A tyrosine stands out on one strand of the target, offering a broad aromatic ring beside an asparagine and within reach of a group of aspartates. It belongs to a putative tail fiber protein from Enterobacteriaceae with a gp53-like C-terminal domain, and the binder modelled against it was a nanobody. None of these nanobodies was made or assayed, so every structure and binding outcome here is a computed prediction.

Target sequence: MQLGKNGWSCNPRTGLIEQWGQGGALGNDGSRYESFPHYMTAAFSATVTAINMPKNGVRGGDMGAYNLSSSGMLVTNDDYPVEGYYWRVIGYTPTC

Starting nanobody, numbered sequentially rather than by an antibody scheme: EVQLVESGGGLVQAGGSLRLSCVASGITLKRNLNAWYRQPPGNERDWVATIRKKNANYADSVKGRFTVSRDNAKNTLYLQMNSLEPEDTATYYCWDGRYEIWGQGTLVTVSS

That tyrosine was the target's Tyr66. In the starting model, the binder's Leu33 (CDR1) and Trp95 (CDR3) lay against it, while framework residues Tyr37 and Trp102 met the neighboring target Asn67. The binder's Trp47 covered the target's Tyr33 and Leu74, and CDR2 ran past the target's Ser31 toward Asp29, Asp78 and Asp79. This nanobody served as the first working design, the best so far, on which each trial was built and against which it was judged.

The first trial combined Trp95Tyr and Glu100Gln in CDR3, and predicted binding was greatly reduced. Trp95 had rested against the target's Tyr66 and Asn67 and hydrogen-bonded to the latter, whereas Glu100 only grazed Tyr66. The variant could not be placed reliably. Losing the large indole ring is a plausible cause, but the two replacements were not separated.

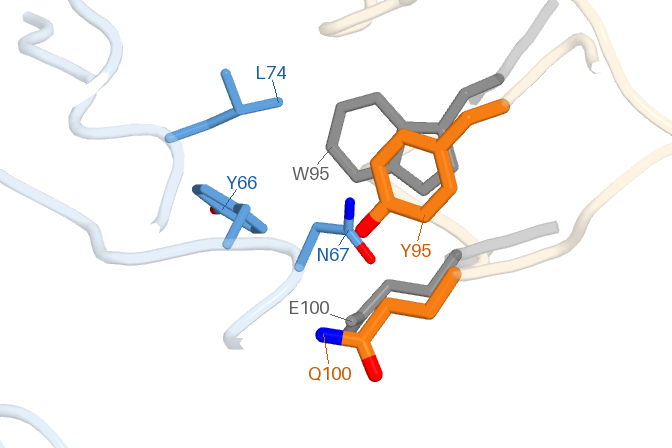
Trp95Tyr and Glu100Gln near target Tyr66, Asn67 and Leu74, with old side chains in gray, new ones in orange and target residues in blue. In every panel, a dashed line is a polar contact in that particular model; the text follows the consensus of the predictions, so the two can differ.

Leu33Lys, in CDR1, was strongly disfavored by the calculation. The leucine had nestled against the target's Tyr66 and Thr76, and with lysine no dependable complex emerged. A charged group may be costly in this partly nonpolar spot, even with aspartates nearby.

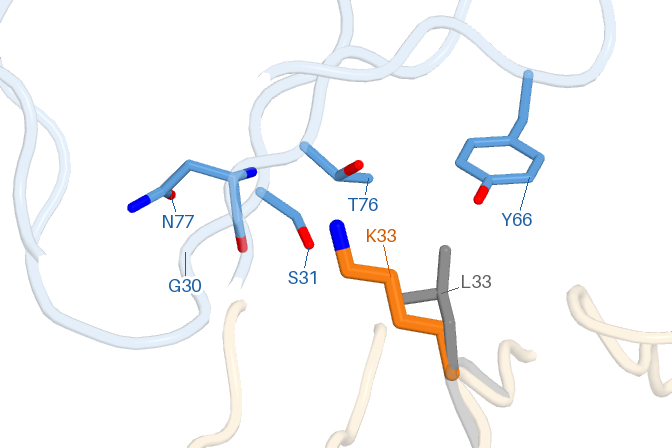
Leu33Lys laid onto the earlier design's pose, near target Ser31, Tyr66 and Thr76.

Lys53Leu, in CDR2, ranked worse. The lysine had formed salt bridges with the target's Asp29, Asp78 and Asp79, while leucine merely touched Asp29. Nearby contacts shifted, and the binder's Arg52 gained a salt bridge to Asp29, but this apparently did not make up for removing a positive charge from an acidic patch.

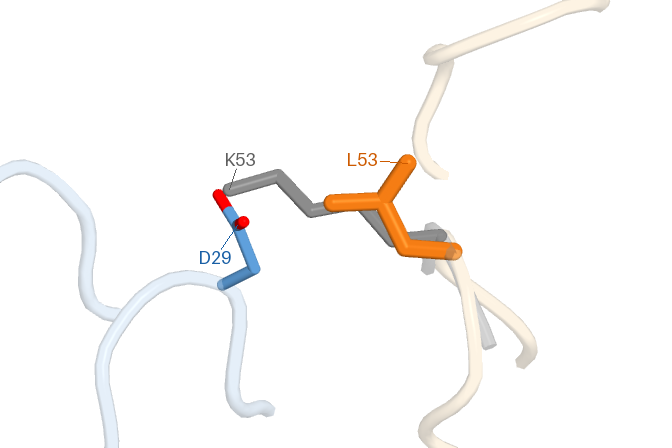
Lys53Leu beside target Asp29, with the old binder laid onto the new pose.

For Leu33Glu together with Arg52Trp, the predicted effect was strongly negative. Arg52, in CDR2, had paired with the target's Asp78 and hydrogen-bonded to the backbone of Asn77. The variant, whose position on the target was uncertain, both gave up that positive charge and put an acid where leucine had met Tyr66 and Thr76. Either could have done the damage.

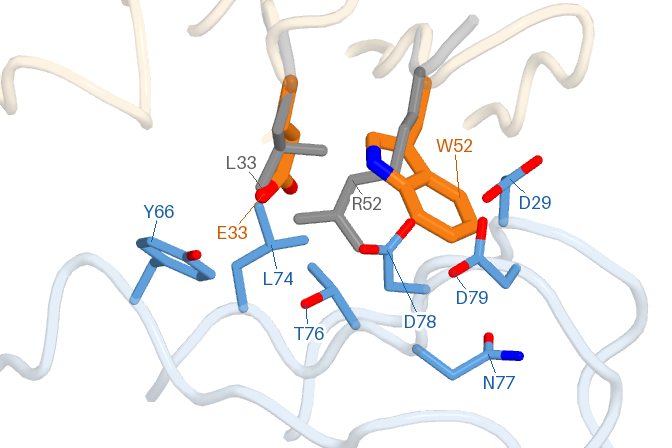
Arg52Trp and Leu33Glu laid onto the earlier design's pose, near target Asp29, Tyr66, Thr76 and Asp78.

Leu33Phe underperformed in silico. The ring kept leucine's contacts with the target's Tyr66 and Thr76 and also reached Ser31 and Leu74, and the binder's Arg52 gained a hydrogen bond to Thr76. These additions do not explain the decline, and they show that touching more of the target need not mean a better fit.

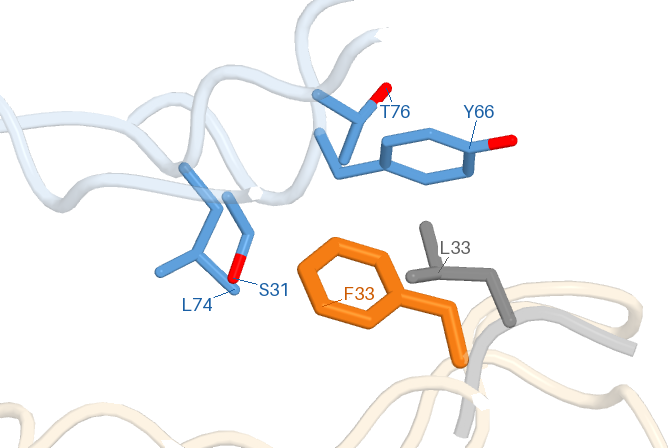
Leu33Phe among target Ser31, Tyr66, Leu74 and Thr76.

The next trial paired Leu33Met with Asn55Arg and ranked far worse. Asn55, in CDR2, had lain against the target's Asp29, where an arginine might seem a natural partner. No trustworthy model was obtained, however, and this trial alone could not assign the loss to either replacement.

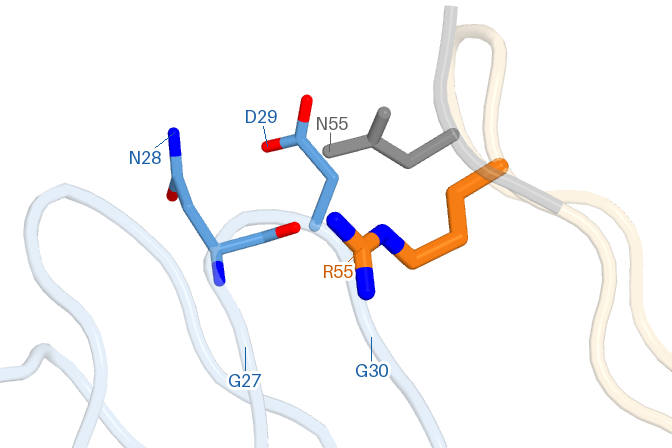
Asn55Arg near target Asn28, Asp29 and Gly30.

With Leu33Met alone, predicted binding was sharply reduced, and the placement was again unreliable. Methionine was therefore enough to cause such a loss, which left Asn55Arg unjudged. Methionine resembles leucine in size and hydrophobicity but is unbranched and more flexible, so shape seems to matter beside the target's Tyr66 and Thr76.

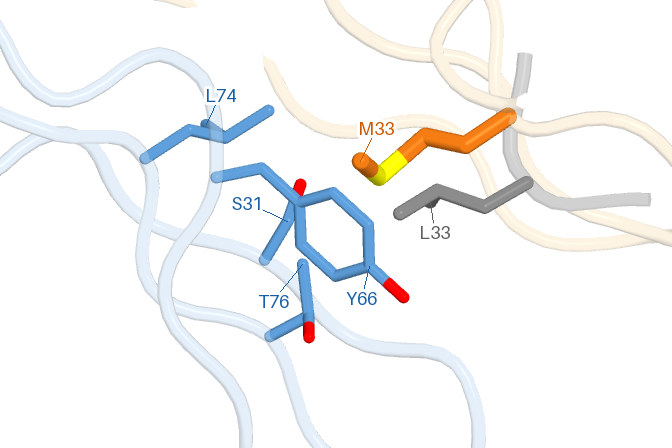
Leu33Met near target Ser31, Tyr66, Leu74 and Thr76.

The calculation heavily disfavored Leu33Ala. No convincing complex formed, and a lone methyl group probably could not fill the space leucine had occupied against the target's Tyr66 and Thr76. Shrinking this side chain was no more helpful than enlarging it.

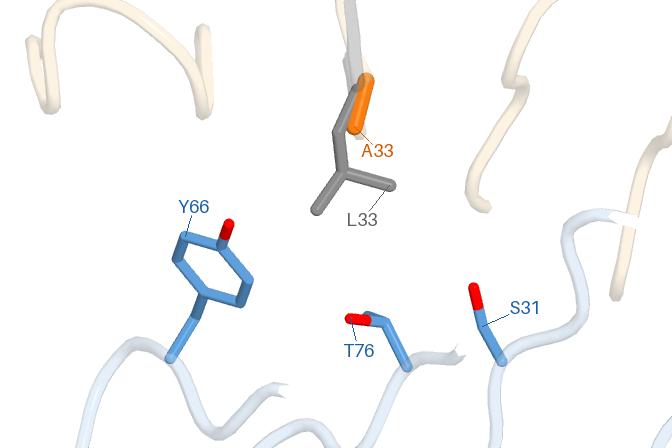
Leu33Ala laid onto the earlier design's pose, near target Ser31, Tyr66 and Thr76.

Thr50Met, in CDR2, had a negative predicted effect. Threonine had sat against the target's Ser31, and the variant's binding mode was left in doubt. A longer side chain without a hydroxyl may suit this close, polar contact poorly.

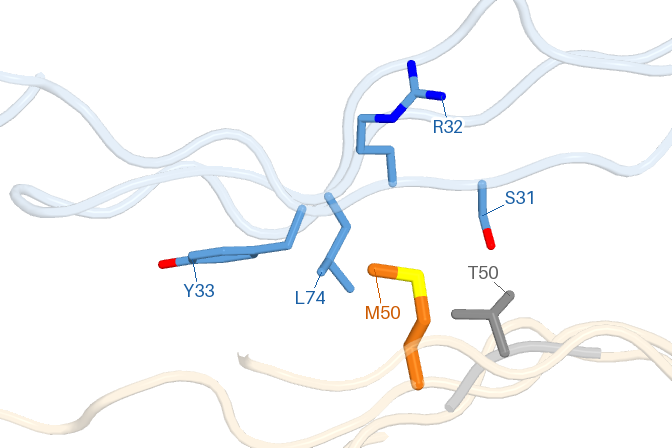
Thr50Met near target Ser31, Arg32, Tyr33 and Leu74.

Trp95Ser underperformed badly in silico and gave no reliable arrangement of the two proteins. Serine can form hydrogen bonds, but it cannot span the target's Tyr66 and Asn67 as tryptophan had. Together with the earlier tyrosine variant, this suggested that the position needs the full indole.

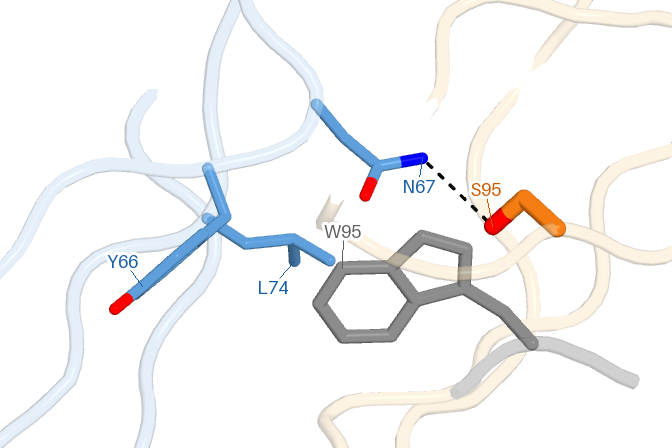
Trp95Ser near target Tyr66, Asn67 and Leu74.

When Asn34Leu in CDR1 was combined with Gly97Arg in CDR3, predicted binding was improved. Position 34 made no lasting target contact in either form. Gly97 had only brushed the target's Tyr66, whereas arginine lay along Tyr66 and Thr76, hydrogen-bonded to Thr76 and formed a salt bridge with Asp78. Elsewhere in the binder, Arg52 gained a salt bridge to Asp29, Leu33 lost touch with Tyr66 and Asn55 with Asp29. The contacts pointed to the arginine, though the pair was tested together, and both replacements entered the working design.

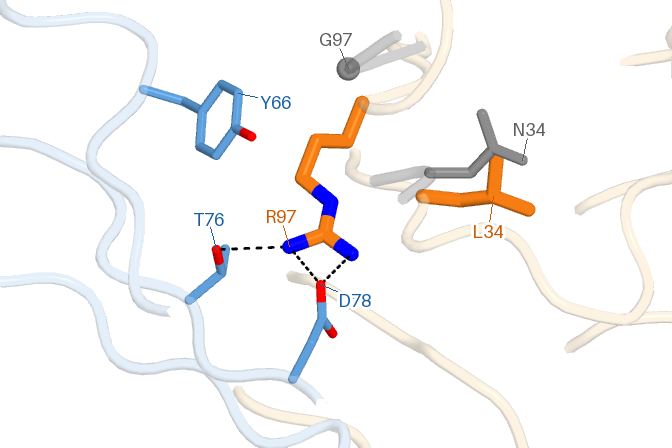
Gly97Arg and Asn34Leu, with target Tyr66, Thr76 and Asp78.

Arg97Leu ranked worse than this new working design. Leucine preserved the contact with the target's Tyr66 and Thr76 but lost the hydrogen bond and the salt bridge to Asp78. Arginine's charged tip thus appeared to contribute beyond simple bulk, and it was retained.

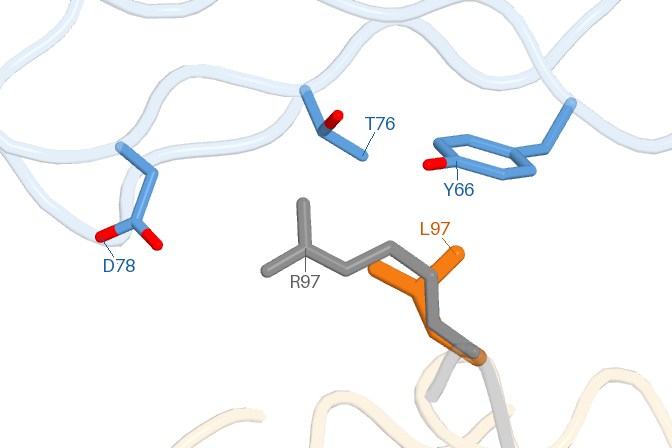
Arg97Leu beside target Tyr66, Thr76 and Asp78.

Ala56Ile, in CDR2, was favored by the calculation and carried forward. Neither side chain made sustained contact with the target, although the neighboring Asn55 returned to the target's Asp29. The branched residue may have steadied the loop, but the contacts offer no direct explanation.

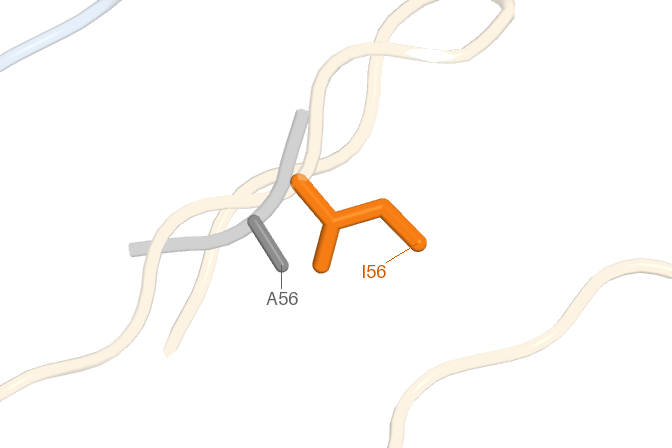
Ala56Ile, with no target residue close enough to be drawn.

Arg52Lys outperformed the working design in silico and was adopted. Like the arginine just before it, lysine lay against the target's Asp29 and formed salt bridges with Asp29 and Asp78. The positive charge still matched the acidic patch, and the unchanged contacts do not reveal why the slimmer side chain was preferred.

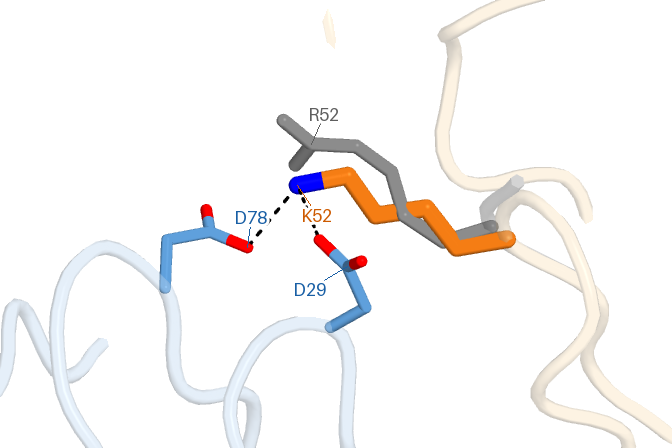
Arg52Lys with target Asp29 and Asp78.

For Leu33Tyr, the predicted effect was large and negative. The binder's new tyrosine kept leucine's contact with the target's Thr76, reached Asp29 and hydrogen-bonded to the backbone of Gly30 and Asn77. However, the binder's Thr50 lost its hold on Ser31 and Leu74, and Arg97 no longer rested against Thr76. The ring seems to have gained its bonds by disturbing its neighbors.

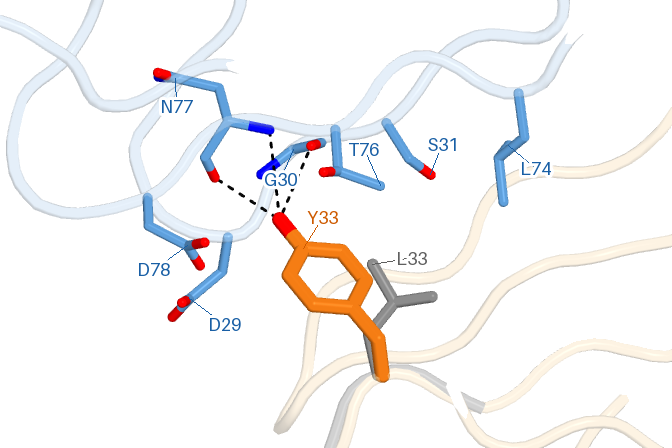
Leu33Tyr among target Asp29, Gly30, Ser31, Thr76 and Asn77.

Asn57Tyr, in CDR2, ranked far worse. Asparagine had hydrogen-bonded to both the backbone and the side chain of the target's Ser31, and the variant could not be positioned with confidence. A bulky ring probably cannot reproduce the short-range geometry of that amide.

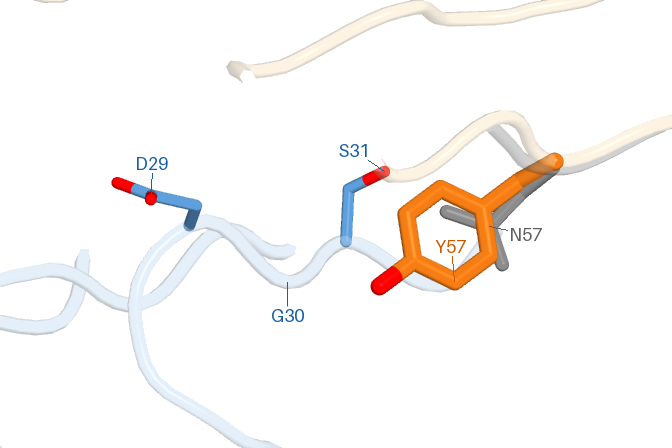
Asn57Tyr laid onto the earlier design's pose, near target Asp29, Gly30 and Ser31.

The best design overall carried Asn34Leu, Arg52Lys, Ala56Ile and Gly97Arg. It ranked far better than the starting nanobody, and its interface was predicted with confidence.

Final sequence: EVQLVESGGGLVQAGGSLRLSCVASGITLKRNLLAWYRQPPGNERDWVATIKKKNINYADSVKGRFTVSRDNAKNTLYLQMNSLEPEDTATYYCWDRRYEIWGQGTLVTVSS

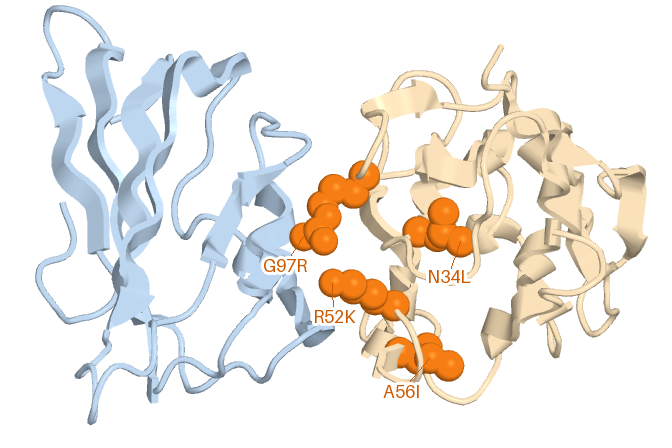
The whole final complex, with the target in pale blue, the binder in pale orange and side chains that differ from the start as orange spheres.

For this target, the predictions favored positive charge facing Asp29 and Asp78, supplied by lysines at binder positions 52 and 53 and an arginine at 97 that also lay across Tyr66 and Thr76. They favored tryptophan at binder position 95 against the target's Tyr66 and Asn67, leucine at 33 against Thr76, and the small polar Thr50 and Asn57 hydrogen-bonding to the target's Ser31. Isoleucine at binder position 56 helped without steady contact, while the contribution of Leu34 remained unresolved. The framework's Tyr37 and Trp102 met the target's Asn67, Trp47 covered its Tyr33 and Leu74, and Glu44 bonded to its Ser70, though none of these was varied.

The calculations argued against trading the positive charges for hydrophobic side chains, shrinking Trp95 or crowding the target's Ser31 with larger residues. At binder position 33 they disfavored every alternative tried, whether charged, smaller, unbranched or aromatic, including those that made more contacts than leucine.